Tuning a minibinder against thiamine diphosphokinase

The starting design is a helical, 94-residue minibinder that lays its fourth helix across a patch of thiamine diphosphokinase from Eubacteriales, with its third helix touching a loop. All structures and binding effects here are computed rather than measured.

Target: MKVLIIANGEIKDIQKVKAMLPQVDYVICADGGVRHARELGVVPDLMVGDFDSLPDEVLQEYSMAGIPIKRYPMDKDKTDMQIAVDTAIEMGASQVFLVGTFGSRWDHSYANMLMLYRLARRGIKAQILDSHNVVMVSSGKVEIEGEIGQTLSLLPLGGDVRILRTDGLKYPIVDGILPLDFPYGVSNVLVKPRAEVHVGSGWVMVVIARD

Starting binder: SKKEKRQIERTFSKFFSELQKLFEAGDLEGVEKILKEFMDFTARHSGDKSTAKFFRKEFKDIAHSSDDAEKFREFKRLFWRMKFFIEIYLEEQR

The predicted pose of the binder on its target:
Amino acid sequence: MKVLIIANGEIKDIQKVKAMLPQVDYVICADGGVRHARELGVVPDLMVGDFDSLPDEVLQEYSMAGIPIKRYPMDKDKTDMQIAVDTAIEMGASQVFLVGTFGSRWDHSYANMLMLYRLARRGIKAQILDSHNVVMVSSGKVEIEGEIGQTLSLLPLGGDVRILRTDGLKYPIVDGILPLDFPYGVSNVLVKPRAEVHVGSGWVMVVIARD
Amino acid sequence: SKKEKRQIERTFSKFFSELQKLFEAGDLEGVEKILKEFMDFTARHSGDKSTAKFFRKEFKDIAHSSDDAEKFREFKRLFWRMKFFIEIYLEEQR
């Protein structure tokens, strides 16, 4: 089961999100992400948040159509995004896509990136599809598809990372450590349309620039 | 009664568990049969008749598809919508 989570952040390239919809089995809207679903012409399968900014008529229409609406954090310690992610985990999702994850609030953006770690440590393939970036997290083999010349960064997450080897990168890493406090893996470059990163220990965040 | 309410909740939980197993097994015929029973039970025992009518209409529309792969995918989508909706409804009754 492939789950799309649409959050309240900016989506500049709505057509790329629209193009992926045929691959998606279930759509969850977190908070104001329902505005993006409406622009996409997609009816959400689950809505999570308070929805104070929606007209009551629209909210009632969704409810009468049998769309489940979780209107408050059932756990006050969880964000709407985390509730959406945990729901996808409960459903047995094999893959999760997160869109609308970044905006002006860095704290929300950072928390959303941590959801990739939450999914990855459970063996669930997950990606943030941002306007300018594709982001993923892994502790094993990472296969990356992109365009030659595209910027790719390798960032440690949670601790130091041992990289056994890379393939298809301008600045290869062979049995090297990415220290948590020394991000020398930033701004690497794809030299093949497919690249690989082999993690020996720890968790790596892979960021692929879309510009 | 309280006894009847608990029995209804147990029946919903049994439907949830059975359907999840049938989806995991890829058993389209079993899914369609048990999901129909689940729809009928929902119509009799949920407090929201308009929502139950909407779920039944969606079930009917999916059941008329001639594409088995699409039917299985759409039944799974409908099942999860219903499961979460009913769980929220039951929680509100407490």

On binder helix 4, Arg77 and Arg81 form salt bridges with target Asp45, while Trp80 and Phe84 together cover target Met1, Tyr26, Pro68, Thr87 and Met91. On helix 3, Phe54 and Phe55 rest against target Ala65 and Gly66. Each mutant is built from and compared with the reference, meaning the best design so far.

1. Serine 50 to aspartate, phenylalanine 55 to tyrosine, phenylalanine 72 to histidine and arginine 81 to isoleucine make the modelled interaction much weaker. No reliable pose emerges. Isoleucine cannot replace the salt bridge from binder Arg81 to target Asp45, a plausible cause, though the four mutations cannot be separated.

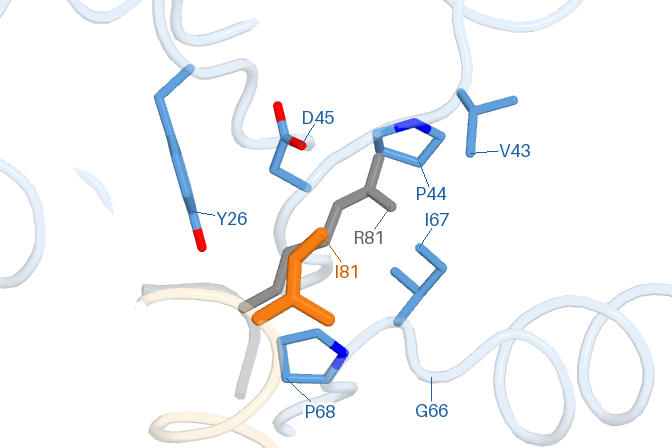
Arginine 81 to isoleucine, overlaid on the reference pose near target Asp45 and Pro68, with the old side chain gray, the new one orange and target residues blue. Here and below, any dashes link polar atoms that lie close in one sampled model; only those that persist from model to model count as bonds in the text.

2. With threonine 51 to alanine, tryptophan 80 to phenylalanine and arginine 81 to threonine, the modelled interaction gets much weaker. Binder Phe80 keeps tryptophan's packing partners. Thr81 hydrogen-bonds to target Tyr26, but that apparently does not offset losing the salt bridge to target Asp45 and the packing on target Gly66.

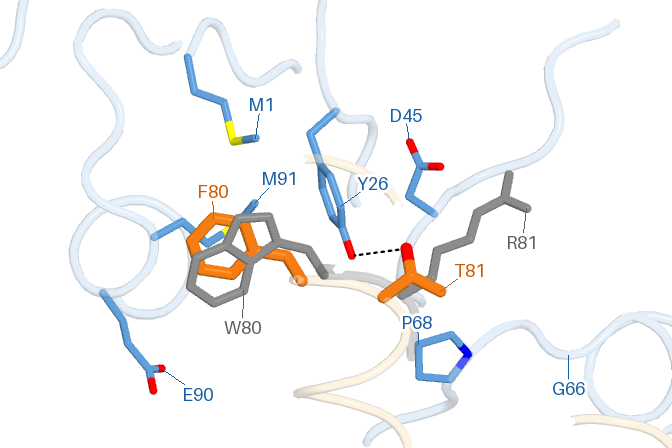
Arginine 81 to threonine and tryptophan 80 to phenylalanine, near target Tyr26 and Asp45.

3. Combining phenylalanine 54 to aspartate, arginine 73 to methionine, arginine 77 to threonine and phenylalanine 84 to leucine weakens the modelled interaction greatly. The binder cannot be placed with confidence. Likely costs include removing an arginine paired with target Asp45 and a ring lying against target Tyr26.

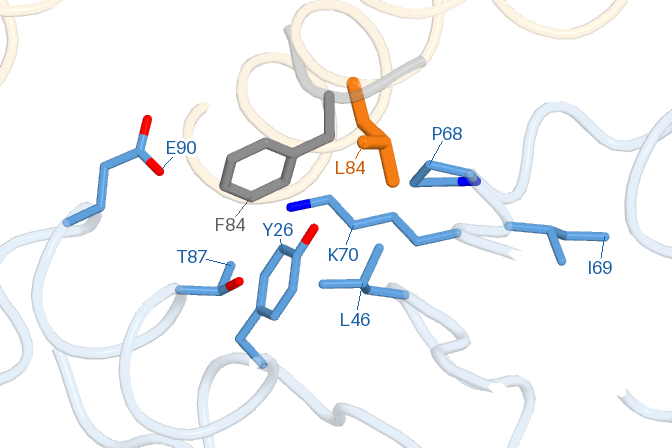
Phenylalanine 84 to leucine, overlaid on the reference pose near target Tyr26 and Pro68.

4. This mutant carries phenylalanine 54 to isoleucine, arginine 73 to lysine, arginine 81 to glutamate and phenylalanine 85 to tyrosine, and its modelled interaction is far weaker. The pose is uncertain, but in the old arrangement binder Glu81 would face target Asp45, turning attraction into repulsion.

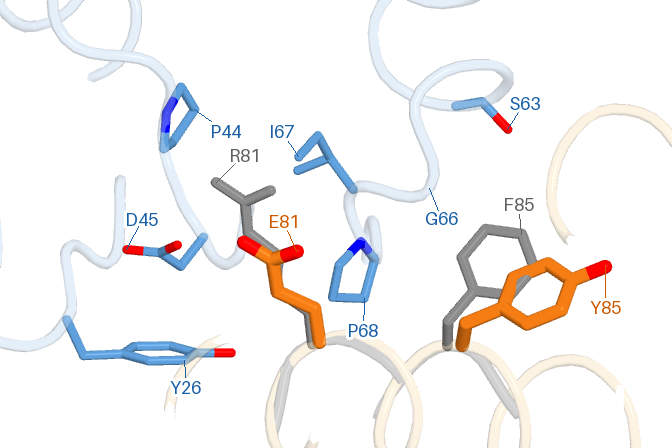
Arginine 81 to glutamate and phenylalanine 85 to tyrosine, overlaid on the reference pose near target Asp45 and Pro68.

5. Phenylalanine 55 to isoleucine, arginine 77 to glutamine, and glutamates 87 and 91 to isoleucine leave the modelled interaction much weaker, with no dependable pose. Removing binder Glu87 should ease repulsion from target Glu90, but losing binder Arg77's charge may outweigh that.

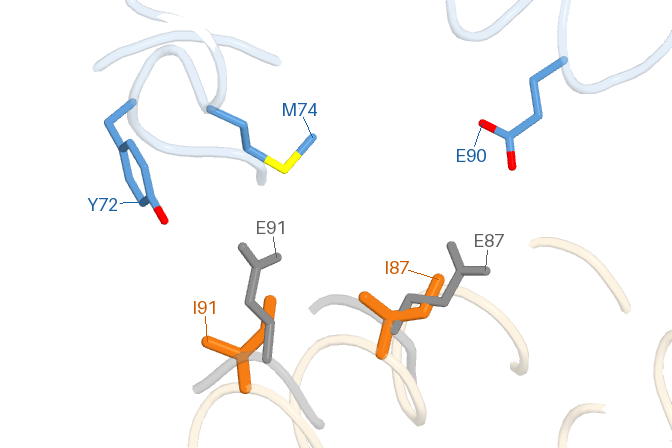
Glutamates 87 and 91 to isoleucine, overlaid on the reference pose near target Tyr72, Met74 and Glu90.

6. With serine 50 to alanine, threonine 51 to alanine, tryptophan 80 to phenylalanine and phenylalanine 84 to histidine, the modelled interaction gets stronger, and this becomes the reference. Binder His84 keeps the old ring's packing, reaches target Leu46 and hydrogen-bonds to target Tyr26, as does the binder backbone at 80 and 81. A polar ring plausibly suits that tyrosine's hydroxyl. Binder Ala50 now settles against target Met64, while both a salt bridge and a repulsion involving target Glu90 disappear.

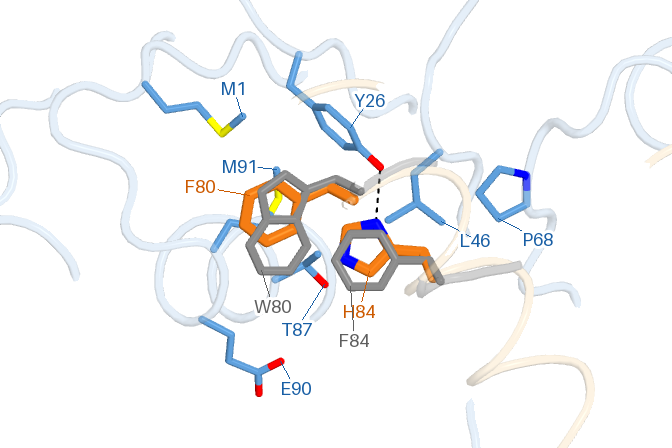
Phenylalanine 84 to histidine and tryptophan 80 to phenylalanine, near target Tyr26, Leu46 and Met91.

7. Lysine 53 to glutamate, phenylalanine 54 to alanine and lysine 76 to arginine strengthen the modelled interaction, and all three carry forward. Binder position 53 stays off the target, while 54 and 76 still touch target Ala65 and Met1, so their contacts explain little. Binder Arg77 gains a hydrogen bond to the backbone of target Val24, which may contribute.

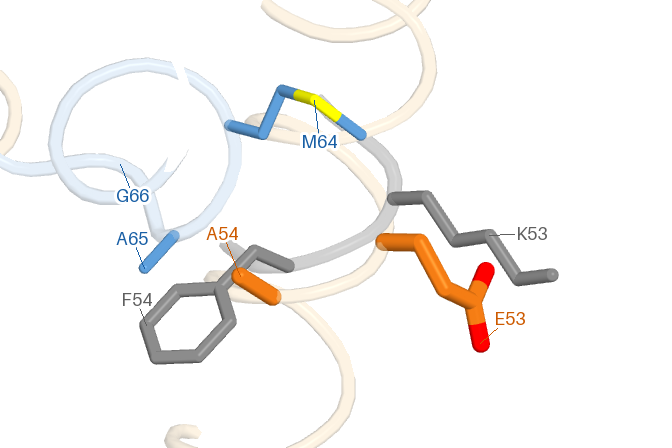
Phenylalanine 54 to alanine and lysine 53 to glutamate, with target Met64, Ala65 and Gly66.

8. After glutamine 7 to arginine, phenylalanine 55 to tyrosine and glutamate 58 to lysine, the modelled interaction is stronger, giving a new reference. Of these, only Tyr55 contacts the target, keeping its packing on target Gly66 and adding a hydrogen bond to that residue's backbone. Its hydroxyl is the likeliest contributor, though not tested alone. Binder Arg77 and Arg81 also gain packing on target Asp25 and Asp45 respectively, while the bond to target Val24 from Arg77 goes.

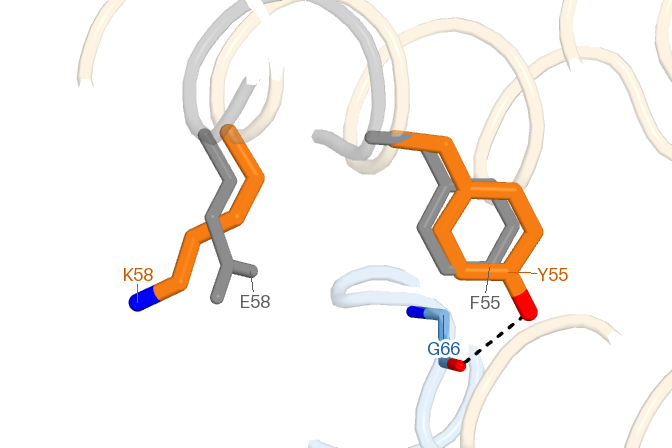
Phenylalanine 55 to tyrosine and glutamate 58 to lysine, with target Gly66.

9. Alanine 50 to glutamine, phenylalanine 80 to leucine, arginine 81 to valine and phenylalanine 85 to tyrosine produce a much weaker modelled interaction. Packing largely survives, but binder position 81 loses its salt bridge to target Asp45, and both backbone hydrogen bonds to target Tyr26 vanish. Nonpolar contact alone seems insufficient here.

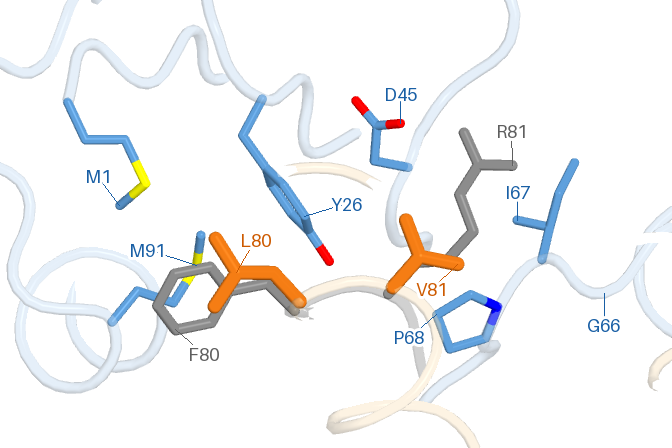
Arginine 81 to valine and phenylalanine 80 to leucine, near target Tyr26 and Asp45.

10. With serine 1 to glycine, serine 17 to alanine, phenylalanine 72 to histidine and isoleucine 88 to threonine, the modelled interaction gets weaker. Only position 88 touches the target. Isoleucine rests on target Pro68 and Lys70, whereas the smaller, more polar threonine merely grazes them, which probably explains the loss.

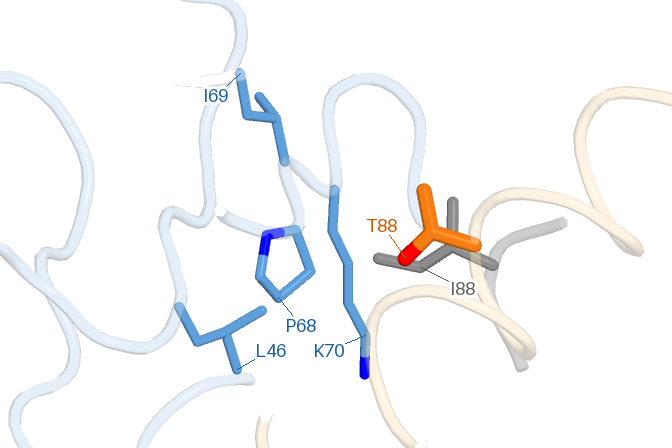
Isoleucine 88 to threonine, near target Pro68, Ile69 and Lys70.

11. Together, alanine 54 to valine, arginine 73 to lysine, arginine 77 to asparagine and arginine 81 to isoleucine make the modelled interaction far weaker, leaving no trustworthy pose. In the reference, binder Arg73 pairs with target Asp25 and hydrogen-bonds to the backbone of target Pro22 and Val24. This mutant therefore replaces all three arginines that engage the two aspartates, probably removing the main polar anchor.

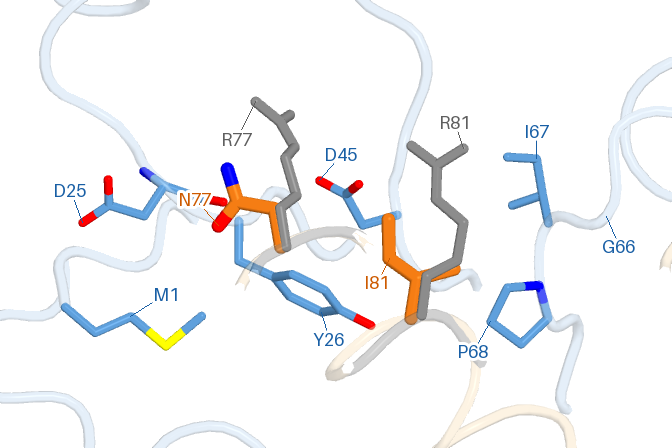
Arginine 81 to isoleucine and arginine 77 to asparagine, overlaid on the reference pose near target Asp25 and Asp45.

12. Lysine 5 to isoleucine, lysine 21 to alanine and serine 66 to lysine leave the modelled interaction about the same. None makes lasting contact with the target before or after, and the mutations are not kept.

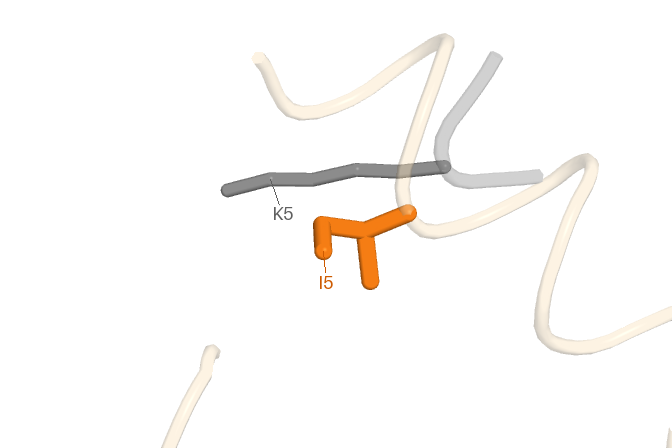
Lysine 5 to isoleucine, with no target residue close enough to draw.

13. For phenylalanine 80 to tyrosine, arginine 81 to alanine, phenylalanine 85 to methionine and glutamate 91 to aspartate, the modelled interaction comes out much weaker. Binder Tyr80 gains a hydrogen bond to the backbone of target Met91. That seems poor compensation for losing the salt bridges at binder positions 81 and 73, plus both backbone bonds to target Tyr26.

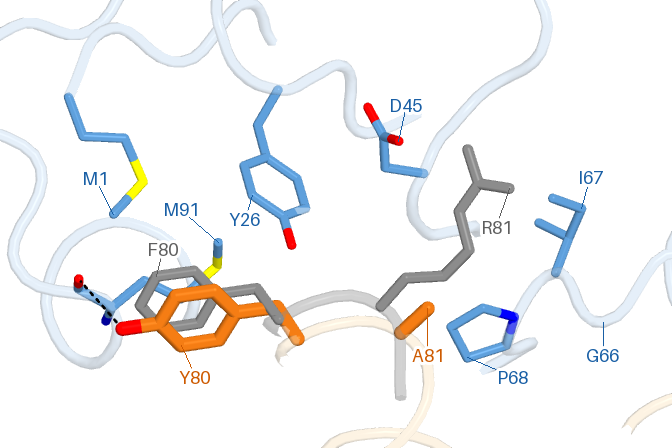
Arginine 81 to alanine and phenylalanine 80 to tyrosine, near target Tyr26, Asp45 and Met91.

14. Arginine 73 to asparagine, phenylalanine 80 to serine and arginine 81 to phenylalanine sharply weaken the modelled interaction. With the pose unresolved, the reasons are inferred: two salt-bridging charges are gone, and serine is too small to cover target Met1, Tyr26 and Met91.

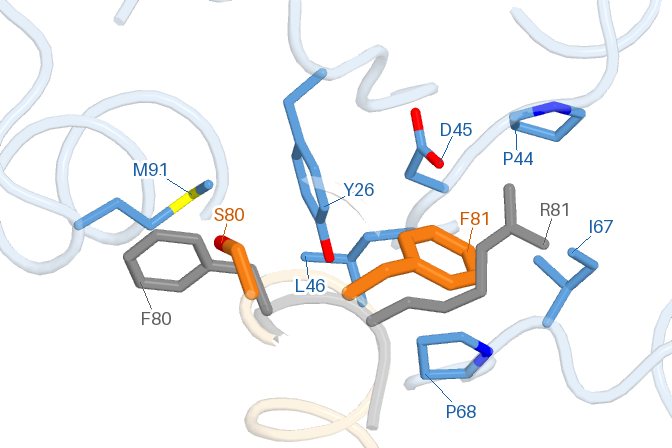
Arginine 81 to phenylalanine and phenylalanine 80 to serine, overlaid on the reference pose near target Tyr26 and Asp45.

15. With alanine 50 to isoleucine, alanine 51 to threonine and phenylalanine 80 to methionine, the modelled interaction gets weaker. The contacts do not explain this, since binder positions 50 and 80 keep their partners and Thr51 gains packing on target Gly66. Flexible methionine may fit less well than a ring, or the two beta-branched residues may suit helix 3 less than alanine.

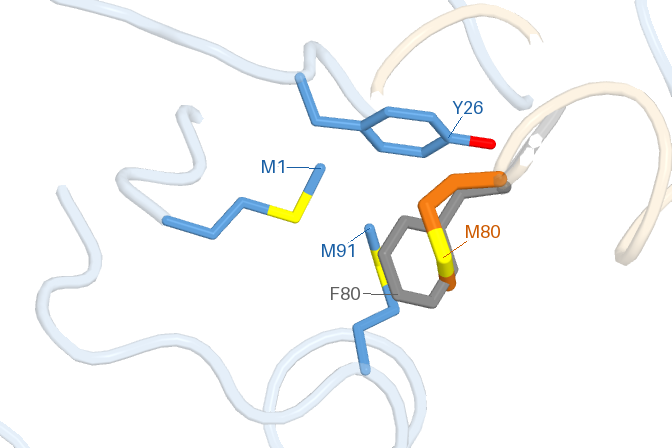
Phenylalanine 80 to methionine, near target Met1, Tyr26 and Met91.

16. Alanine 51 to valine, arginine 77 to lysine, histidine 84 to leucine and phenylalanine 85 to tyrosine give a much weaker modelled interaction. Binder Leu84 loses contact with target Tyr26, Leu46 and Met91, and Lys77, though still positive, forms no salt bridge with target Asp45. The backbone bonds to target Tyr26 move from binder positions 80 and 81 to 76 and 77, suggesting that the helix shifts.

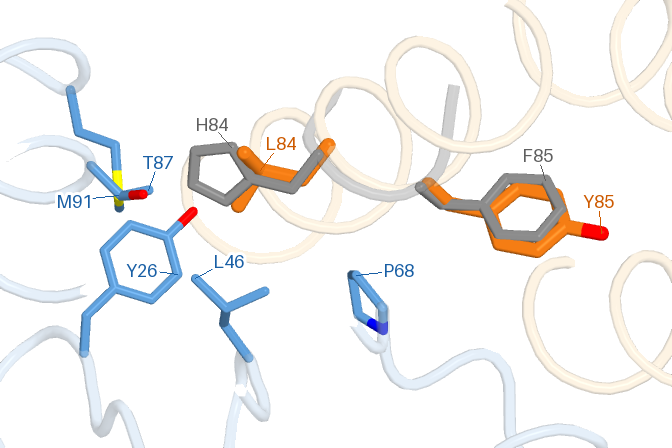
Histidine 84 to leucine and phenylalanine 85 to tyrosine, near target Tyr26, Pro68 and Thr87.

The best design overall is mutant 8, which accumulates the mutations of mutants 6, 7 and 8. Its interface is confidently predicted, and its modelled interaction is much stronger than the starting design's.

Final binder: SKKEKRRIERTFSKFFSELQKLFEAGDLEGVEKILKEFMDFTARHSGDKAAAEAYRKKFKDIAHSSDDAEKFREFRRLFFRMKHFIEIYLEEQR

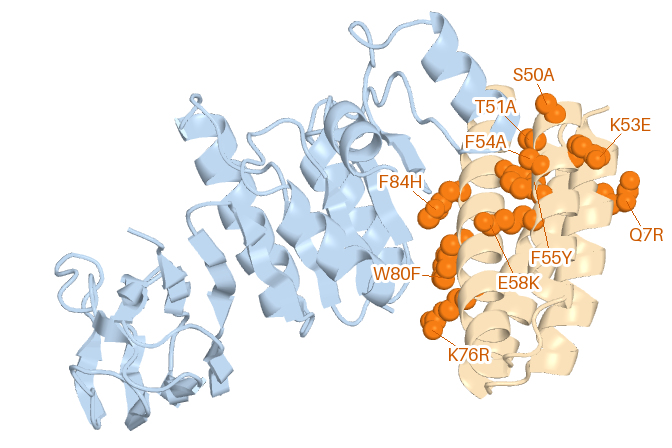
The final complex, with the target pale blue, the binder pale orange and side chains that differ from the start as orange spheres.

For this target, the predictions favor arginines at binder positions 73, 77 and 81, facing target Asp25 and Asp45. Every mutant replacing Arg77 or Arg81 has a much weaker modelled interaction, although each carries other mutations too. Beside the arginines, the predictions favor two rings around target Tyr26, a nonpolar phenylalanine at 80 and a hydrogen-bonding histidine at 84, with isoleucine at 88 against target Pro68 and Lys70.

On helix 3, the preferred combination is small alanines at 50, 51 and 54, with a tyrosine at 55 that reaches the backbone of target Gly66. The predictions argue against neutral or acidic replacements for the central arginines, against leucine in place of the rings at 80 and 84, and against trading a salt bridge to target Asp45 for a hydrogen bond elsewhere.